The binder covers a patch of strands and adjoining loops on a DUF6898 domain-containing protein from Alphaproteobacteria. This surface mixes nonpolar leucine, isoleucine, proline and valine with charged glutamates and arginines.

Target sequence: MRRHKDVHLHEVLFEFRRVGNAVKVCAIDPVTRLEITMVAPISADREAMIRLAKRKLSYVINKKMKEKMAPE

The binder is a 119-residue nanobody, whose framework carries the loops CDR1, CDR2 and CDR3.

Starting sequence: QLQLVESGGGLVQPGGSLRLSCEASGFTFTDLHFGWYRQAPGKQRELVAFITTLGSTYYADSVKGRFTISRDNAKNTVYLQMNSLRPEDTAIYYCAAIRAGSPDKRLYWGKGTPVTVSS

Structure prediction before any mutation:
Amino acid sequence: MRRHKDVHLHEVLFEFRRVGNAVKVCAIDPVTRLEITMVAPISADREAMIRLAKRKLSYVINKKMKEKMAPE
Amino acid sequence: QLQLVESGGGLVQPGGSLRLSCEASGFTFTDLHFGWYRQAPGKQRELVAFITTLGSTYYADSVKGRFTISRDNAKNTVYLQMNSLRPEDTAIYYCAAIRAGSPDKRLYWGKGTPVTVSS
């Protein structure tokens, strides 16, 4: 039987705020309340930023889940 | 010191509606994300709805299309409009807040407001 560590990421909320010539991209998982923030140029491709923010958030959530499930 | 006071709970028949309110004080309201949670007897507290500082919303599958979370920044108040209520919605409903963009991820809880849906 194969064990698999999966980080569940159903509905991520995104917020975009313009700060000068940059965009502050925030992603939050409502269930875990974990969030990340990143900065991109205002010209950055929005779909690419969403994908990157999801990857960063998934990494943070996965790290937290590993810490909770680790043996003492 | 952040304080959250819920109101609007009560007894209602199946199919009915209630509107819960959560008034927040002691912190800059616009710096907070809010959630409504509920806890039925013998069960764990579960997230029902969540709203960010900019108004993005999330709903648990069990309440999608029936419940609406909203916030009024002028009144420092968060609402949960509950329509088409069912007996399984019976629980104590809690307002909760978390500081946005802060390393402090603690939830700050209200005392709760009971909702009973029964014939």
């Amino acid at each position: 039987m194969r064990r698999h560590k999966d980080v569940h990421l159903h509905e991520v909320l995104f917020e975009f705020r313009r700060v000068g010539n940059a965009v502050k991209v925030c992603a939050i998982d409502p269930v875990t309340r974990l969030e990340i923030t990143m900065v991109a140029p205002i010209s950055a491709d929005r779909e690419a930023m969403i994908r990157l923010a999801k990857r960063k958030l998934s990494y943070v959530i996965n790290k937290k889940m590993k810490e909770k499930m680790a043996p003492e | 010191q952040l304080q959250l006071v819920e109101s609007g709970g009560g007894l209602v028949q199946p199919g009915g509606s209630l509107r819960l309110s959560c008034e927040a004080s002691g912190f800059t309201f616009t710096d907070l994300h809010f959630g409504w949670y509920r806890q039925a007897p013998g069960k764990q507290r579960e997230l029902v709805a969540f709203i960010t500082t900019l108004g993005s919303t999330y709903y648990a599958d069990s309440v999608k299309g029936r419940f609406t979370i909203s916030r009024d920044n002028a009144k420092n108040t968060v609402y949960l409009q509950m329509n088409s209520l069912r007996p399984e919605d019976t629980a104590i409903y809690y307002c909760a807040a978390i500081r946005a963009g802060s390393p402090d991820k603690r939830l700050y809880w209200g005392k709760g407001t009971p909702v009973t849906v029964s014939s």

All structures and binding changes here come from a computational assessment of predicted interfaces, not from measurement. Residues are numbered sequentially along each chain, without an antibody numbering scheme. Each variant is built on and compared with the reference, the best design so far.

## I98→L

In the binder's CDR3, I98 rests against target R33. Would the I98→L variant bind better or worse than the reference?

Neither; its predicted binding is about the same. Leucine meets the same arginine, suggesting that the exact branching of this nonpolar side chain matters little. I98 stays.

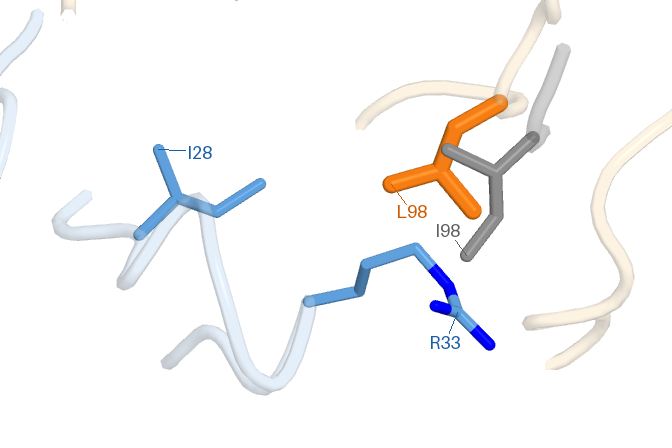
I98→L is shown with the old side chain in gray, the new one in orange, and target I28 and R33 in blue. In every panel, a dashed line is a polar contact in that particular model; the discussion ignores those that don't recur across predictions.

## R99→K + L107→Y

Binder R99 only grazes target E35, while binder L107 leans on target R33. How does R99→K + L107→Y bind compared with the reference?

It is predicted to bind more weakly and is set aside. The model cannot place this variant reliably, so no contacts explain the decline, and either swap could be responsible.

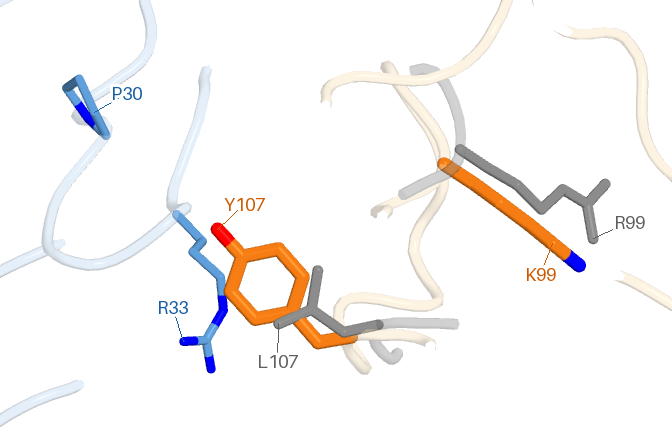
R99→K + L107→Y, with target P30 and R33.

## I98→R

I98→R puts a positive charge where the binder's isoleucine touches target R33. Does it improve recognition?

No, predicted recognition worsens. The new arginine hydrogen-bonds to the backbone of target R33 and forms a salt bridge with target E35. Binder K105 loses its own bridge to that glutamate and bonds to the target R33 backbone instead. The arginine may simply displace an existing partner while sacrificing nonpolar packing.

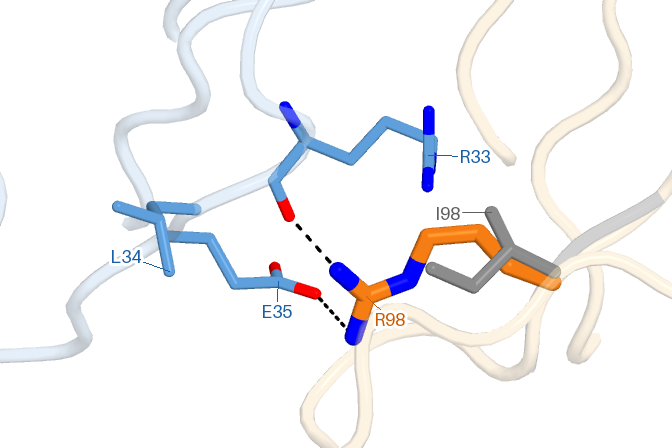
I98→R beside target R33, L34 and E35.

## T52→R

In CDR2, T52 nestles against target L13 and E15 and hydrogen-bonds to the latter. Is it true that T52→R binds about as well as the reference?

No, its computed binding is far worse. No dependable bound structure emerges, so the cause is uncertain. Arginine may be too long for this spot, however attractive the nearby glutamate.

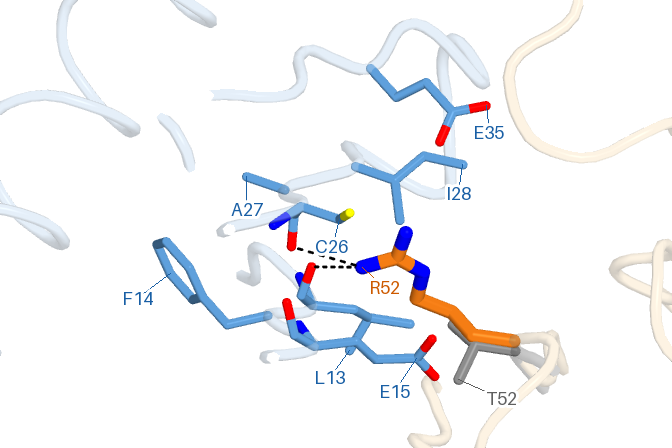
T52→R amid target residues including L13, E15, C26 and I28.

## A100→L

The small A100 of CDR3 makes only glancing contact with target E35. What would you anticipate from A100→L?

The model predicts a decline. Leucine merely brushes target R17 and E35, although binder S56 and K105 gain hydrogen bonds to the target's backbone. A larger nonpolar group probably sits poorly between these charges, and alanine is retained.

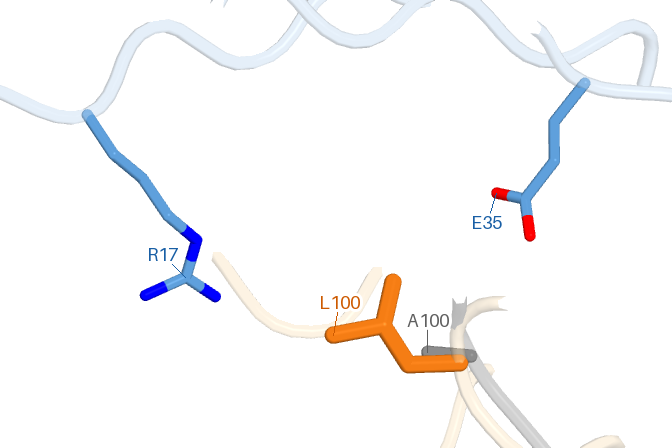
A100→L near target R17 and E35.

## G101→R

Binder G101 has no side chain and reaches target E35 through a backbone hydrogen bond. Is G101→R a stronger or weaker binder than the reference?

Stronger, by prediction, and it becomes the reference. The backbone bond survives, and binder S56 gains a hydrogen bond to the backbone of target F14. R101 lies close to the like-charged target R17, so the contacts offer no simple explanation. Attraction to the target's nearby glutamates may outweigh that repulsion.

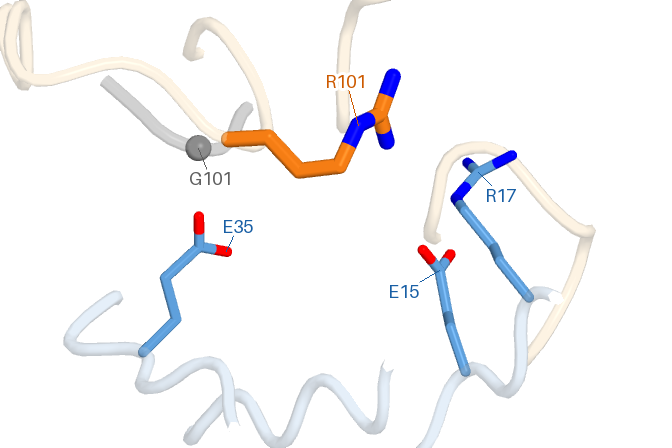
G101→R with target E15, R17 and E35.

## T53→K + L54→W

Binder T53 hydrogen-bonds to target E15 and R17, and binder L54 lies against both. Each also makes a backbone hydrogen bond with that glutamate. Would T53→K + L54→W bind better or worse?

Neither; the prediction is about level, and the pair is not kept. K53 finds no lasting contact, binder T52 lets go of target E15, and W54 settles against target E15 and C26. Tryptophan's broad surface might offset the lost bonds, but the two swaps cannot be separated here.

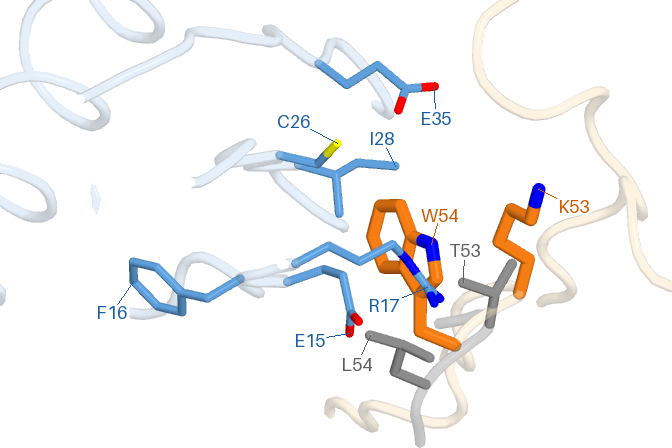
T53→K + L54→W, with target residues including E15, R17 and C26.

## Y58→F + S102→V

Binder Y58 spreads over target E11, L13 and P30, while binder S102 hardly reaches target E35. How does Y58→F + S102→V compare with the reference?

It is expected to bind much as the reference does, and is not adopted. Phenylalanine covers the same residues and valine stays marginal, which suggests that the ring at 58 can do its job without a hydroxyl.

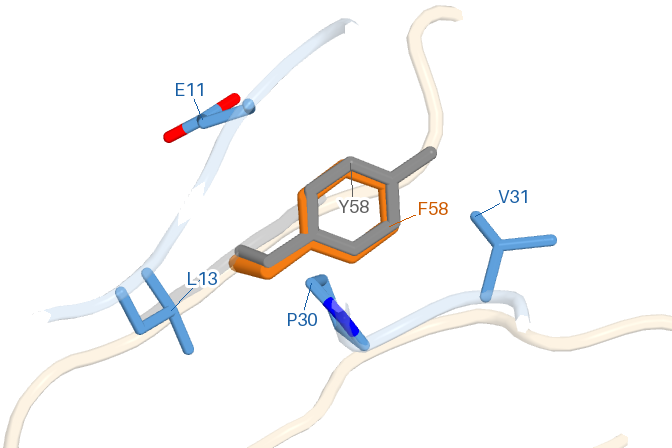
Y58→F against target E11, L13, P30 and V31.

## H33→R + T52→I

In CDR1, H33 touches target I28 and now hydrogen-bonds to target E35. Binder T52 contacts target L13 and bonds to target E15. Does H33→R + T52→I improve recognition?

No; modelled recognition is essentially unaffected, so the reference stands. The binder's new arginine forms salt bridges with target E15 and E35, and I52 keeps the packing without the hydrogen bond. Binder F50, T53 and L54 also give up contacts, so gains and losses plausibly cancel.

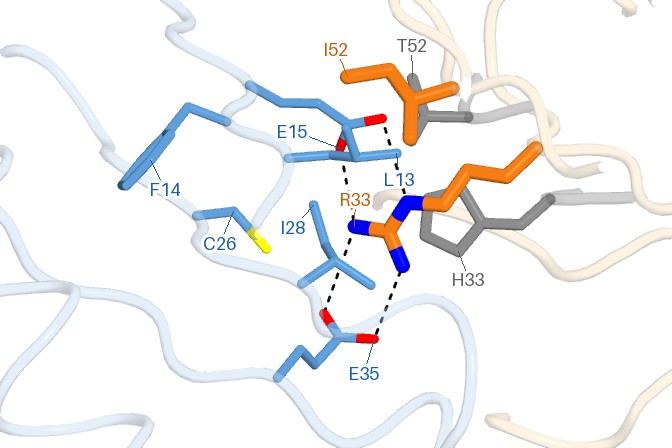
H33→R + T52→I facing target residues including L13, E15, I28 and E35.

## L107→Q

Binder L107 lies along target R33, and L107→Q makes it polar. True or false: variant and reference bind about equally?

True, according to the model. Glutamine keeps the contact and adds a hydrogen bond to that arginine, perhaps gaining no more than it would from bonding to water. Leucine remains.

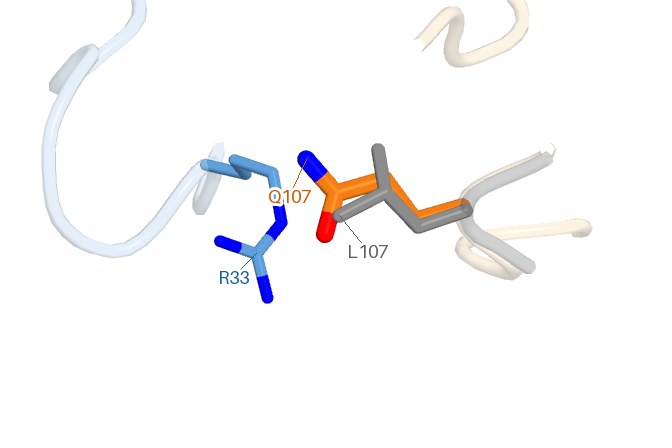
L107→Q next to target R33.

## F50→I + I98→Q

The ring of binder F50 spans target L13, I28 and P30, while binder I98 meets target R33. What would you expect from F50→I + I98→Q?

A large decline is predicted. I50 reaches only target P30, and binder H33 and L47 lose their respective contacts with target I28 and P30. Q98 adds hydrogen bonds to target R33. A loosened nonpolar cluster is a likely cause, though neither swap is tested alone.

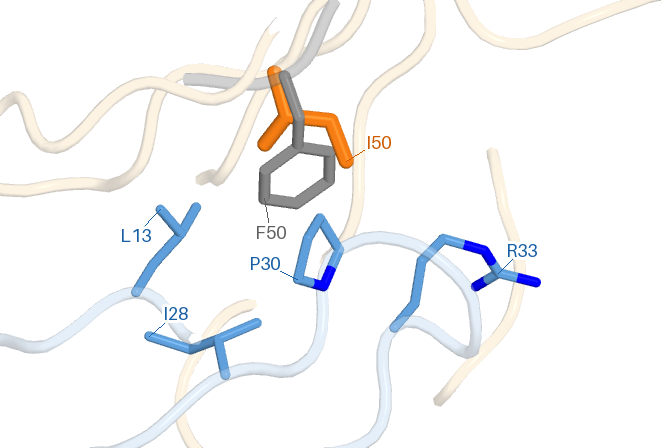
F50→I with target L13, I28, P30 and R33.

## S56→A

Binder S56 touches target L13 and hydrogen-bonds to the backbone of target F14. Does S56→A make a stronger or weaker binder?

A stronger one in the model, and it becomes the reference. Alanine loses the hydrogen bond but still meets the leucine. A nonpolar side chain probably suits that neighbor better, since a hydroxyl must shed water to lie there.

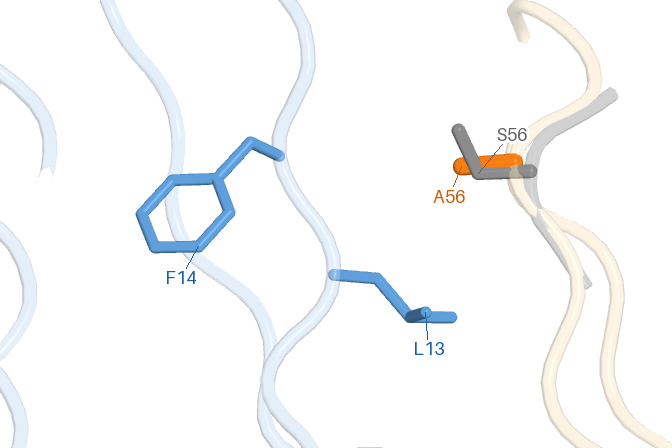
S56→A beside target L13 and F14.

## T53→H

Binder T53 ties CDR2 to target E15 and R17 through hydrogen bonds. Would T53→H bind better or worse than the reference?

Far worse, the model predicts. Histidine loses those bonds and only skims target E15. The earlier lysine also lost them with no net penalty, but it came with W54. Here there may be nothing to compensate, or the rigid ring may fit less easily.

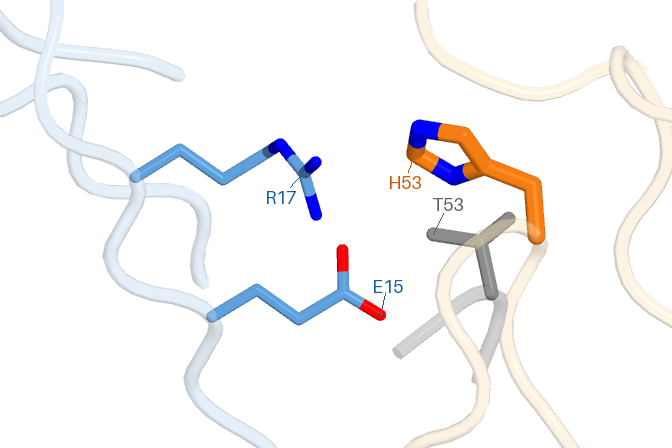
T53→H near target E15 and R17.

## T30→S

T30 in CDR1 has no persistent contact with the target. How does T30→S bind relative to the reference?

Its predicted binding is about the same. Serine likewise finds no partner, so the missing methyl group apparently matters little. T30 stays.

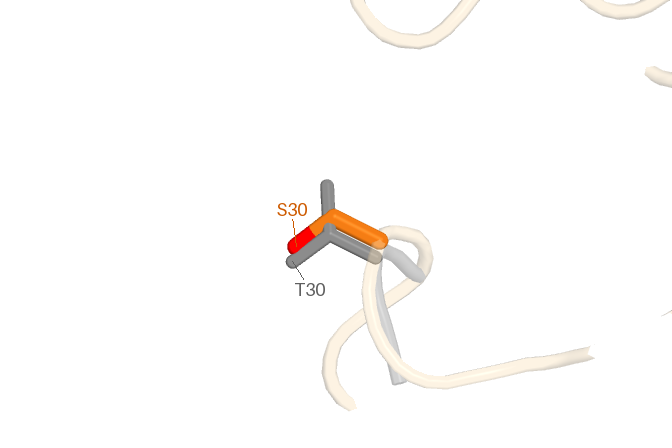
T30→S, with no target residue near enough to draw.

## K105→G

K105 in CDR3 forms a salt bridge with target E35. Does K105→G improve recognition?

No, computed recognition worsens. Glycine makes a backbone hydrogen bond with target R33, but the bridge is gone and binder L47 parts from target V31. As with I98→R, the result suggests that this charge pair is worth preserving, though glycine may also loosen the loop.

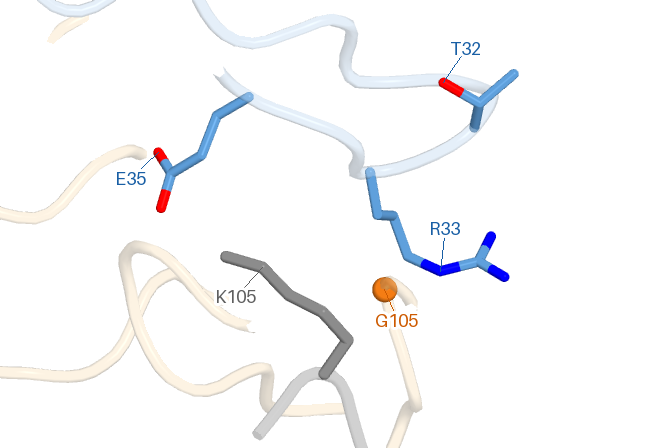
K105→G with target T32, R33 and E35.

## A100→F

Binder A100 scarcely meets target E35. If you tried A100→F, what would you anticipate?

The prediction is a steep decline. The ring presses against target R17 and C26, while binder H33 loses its hydrogen bond to target E35 and binder R101 trades the like-charged target R17 for target K24. Taken with the leucine result, this suggests that bulk at 100 is costly even when it adds contact.

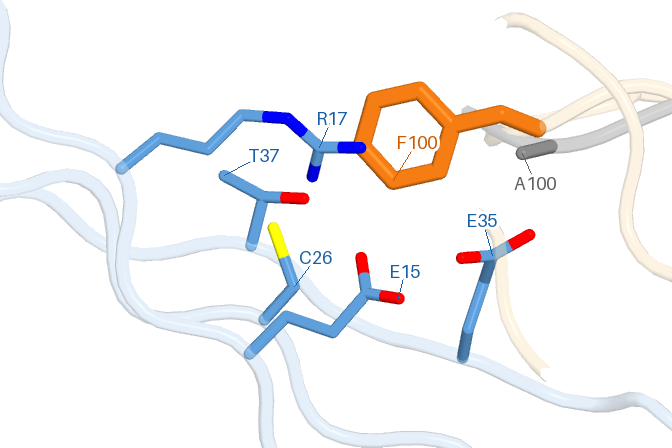
A100→F among target residues including R17, C26 and E35.

## L54→Y

Binder L54 rests on target E15 and R17 and makes a backbone hydrogen bond with the glutamate. Is L54→Y stronger or weaker than the reference?

Weaker, as modelled. Tyrosine lies against target F14 and E15 and bonds to the latter's backbone. Binder R101 gains a salt bridge with that glutamate, but binder T52 and T53 lose hydrogen bonds to it. The ring seems to unsettle CDR2 without finding the target C26 contact that tryptophan made.

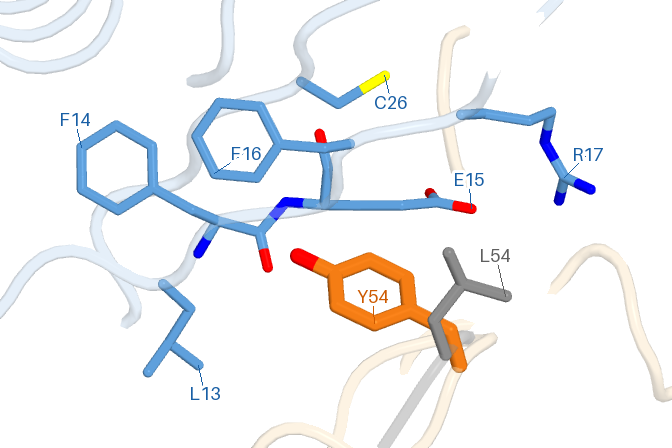
L54→Y alongside target residues including F14, E15 and R17.

## L54→G

L54→G removes the binder side chain that covers target E15 and R17. Is it true that binding stays about equal?

No, the variant is predicted to bind worse. The backbone bond persists, but the packing disappears and binder T53 loses its hydrogen bond to target R17. Leucine probably both supplies contact and steadies its neighbor, and it stays.

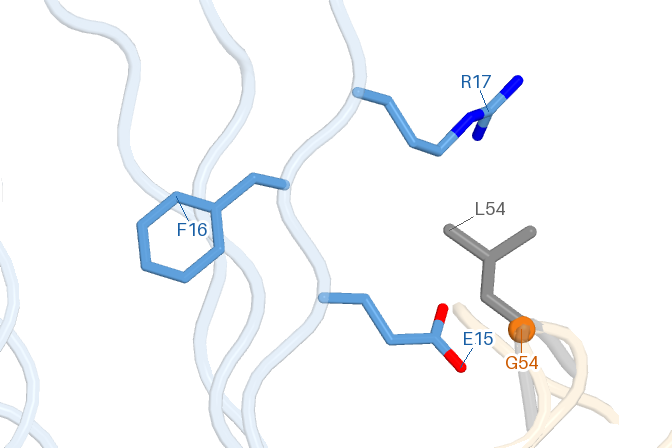
L54→G with target E15, F16 and R17.

## A56→V + I98→V

Binder A56 touches target L13, and binder I98 touches target R33. Would A56→V + I98→V bind better or worse than the reference?

Better, by prediction, and both swaps are kept. Each valine retains its predecessor's partner, while binder K105 gains packing against target R33 and E35 and a backbone hydrogen bond with the arginine. More nonpolar surface at 56 or more room around 98 could help, but neither swap can be credited alone.

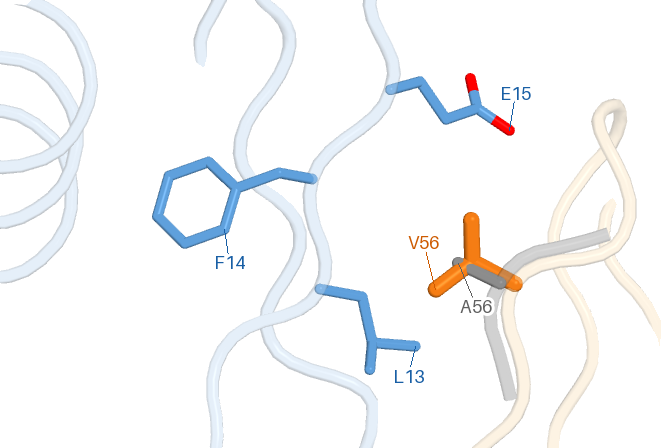
A56→V beside target L13, F14 and E15.

## What this target wants

The best design overall carries S56→V + I98→V + G101→R relative to the start. It is predicted to bind far better than the starting nanobody, with a confidently modelled interface.

Final sequence: QLQLVESGGGLVQPGGSLRLSCEASGFTFTDLHFGWYRQAPGKQRELVAFITTLGVTYYADSVKGRFTISRDNAKNTVYLQMNSLRPEDTAIYYCAAVRARSPDKRLYWGKGTPVTVSS

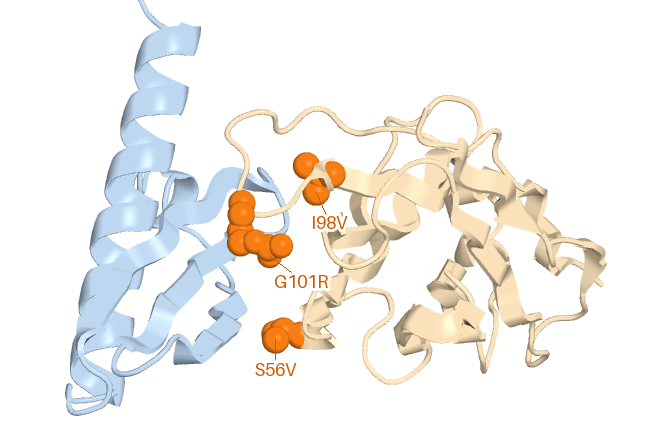
The whole final complex, with the target in pale blue, the binder in pale orange and side chains that differ from the start as orange spheres.

Over the target's nonpolar patch of L13, I28 and P30, the predictions favor aromatic rings at binder positions 50 and 58, supported by binder H33 and L47, and a small nonpolar residue at 56. Against target E15 and R17, they favor the compact hydrogen-bonding threonines at 52 and 53, followed by leucine at 54. Around target R33 and E35, they favor a CDR3 with a modest aliphatic residue at 98, alanine at 100, arginine at 101 and a salt-bridging lysine at 105. Leucine and glutamine serve about equally at 107.

The predictions argue against arginine at binder positions 52 or 98, histidine at 53, tyrosine or glycine at 54, bulky nonpolar groups at 100 and glycine at 105. The pairs F50→I + I98→Q and R99→K + L107→Y also fare poorly. On this surface, an extra hydrogen bond or salt bridge often brings no predicted gain, so weigh each new contact against the ones it displaces.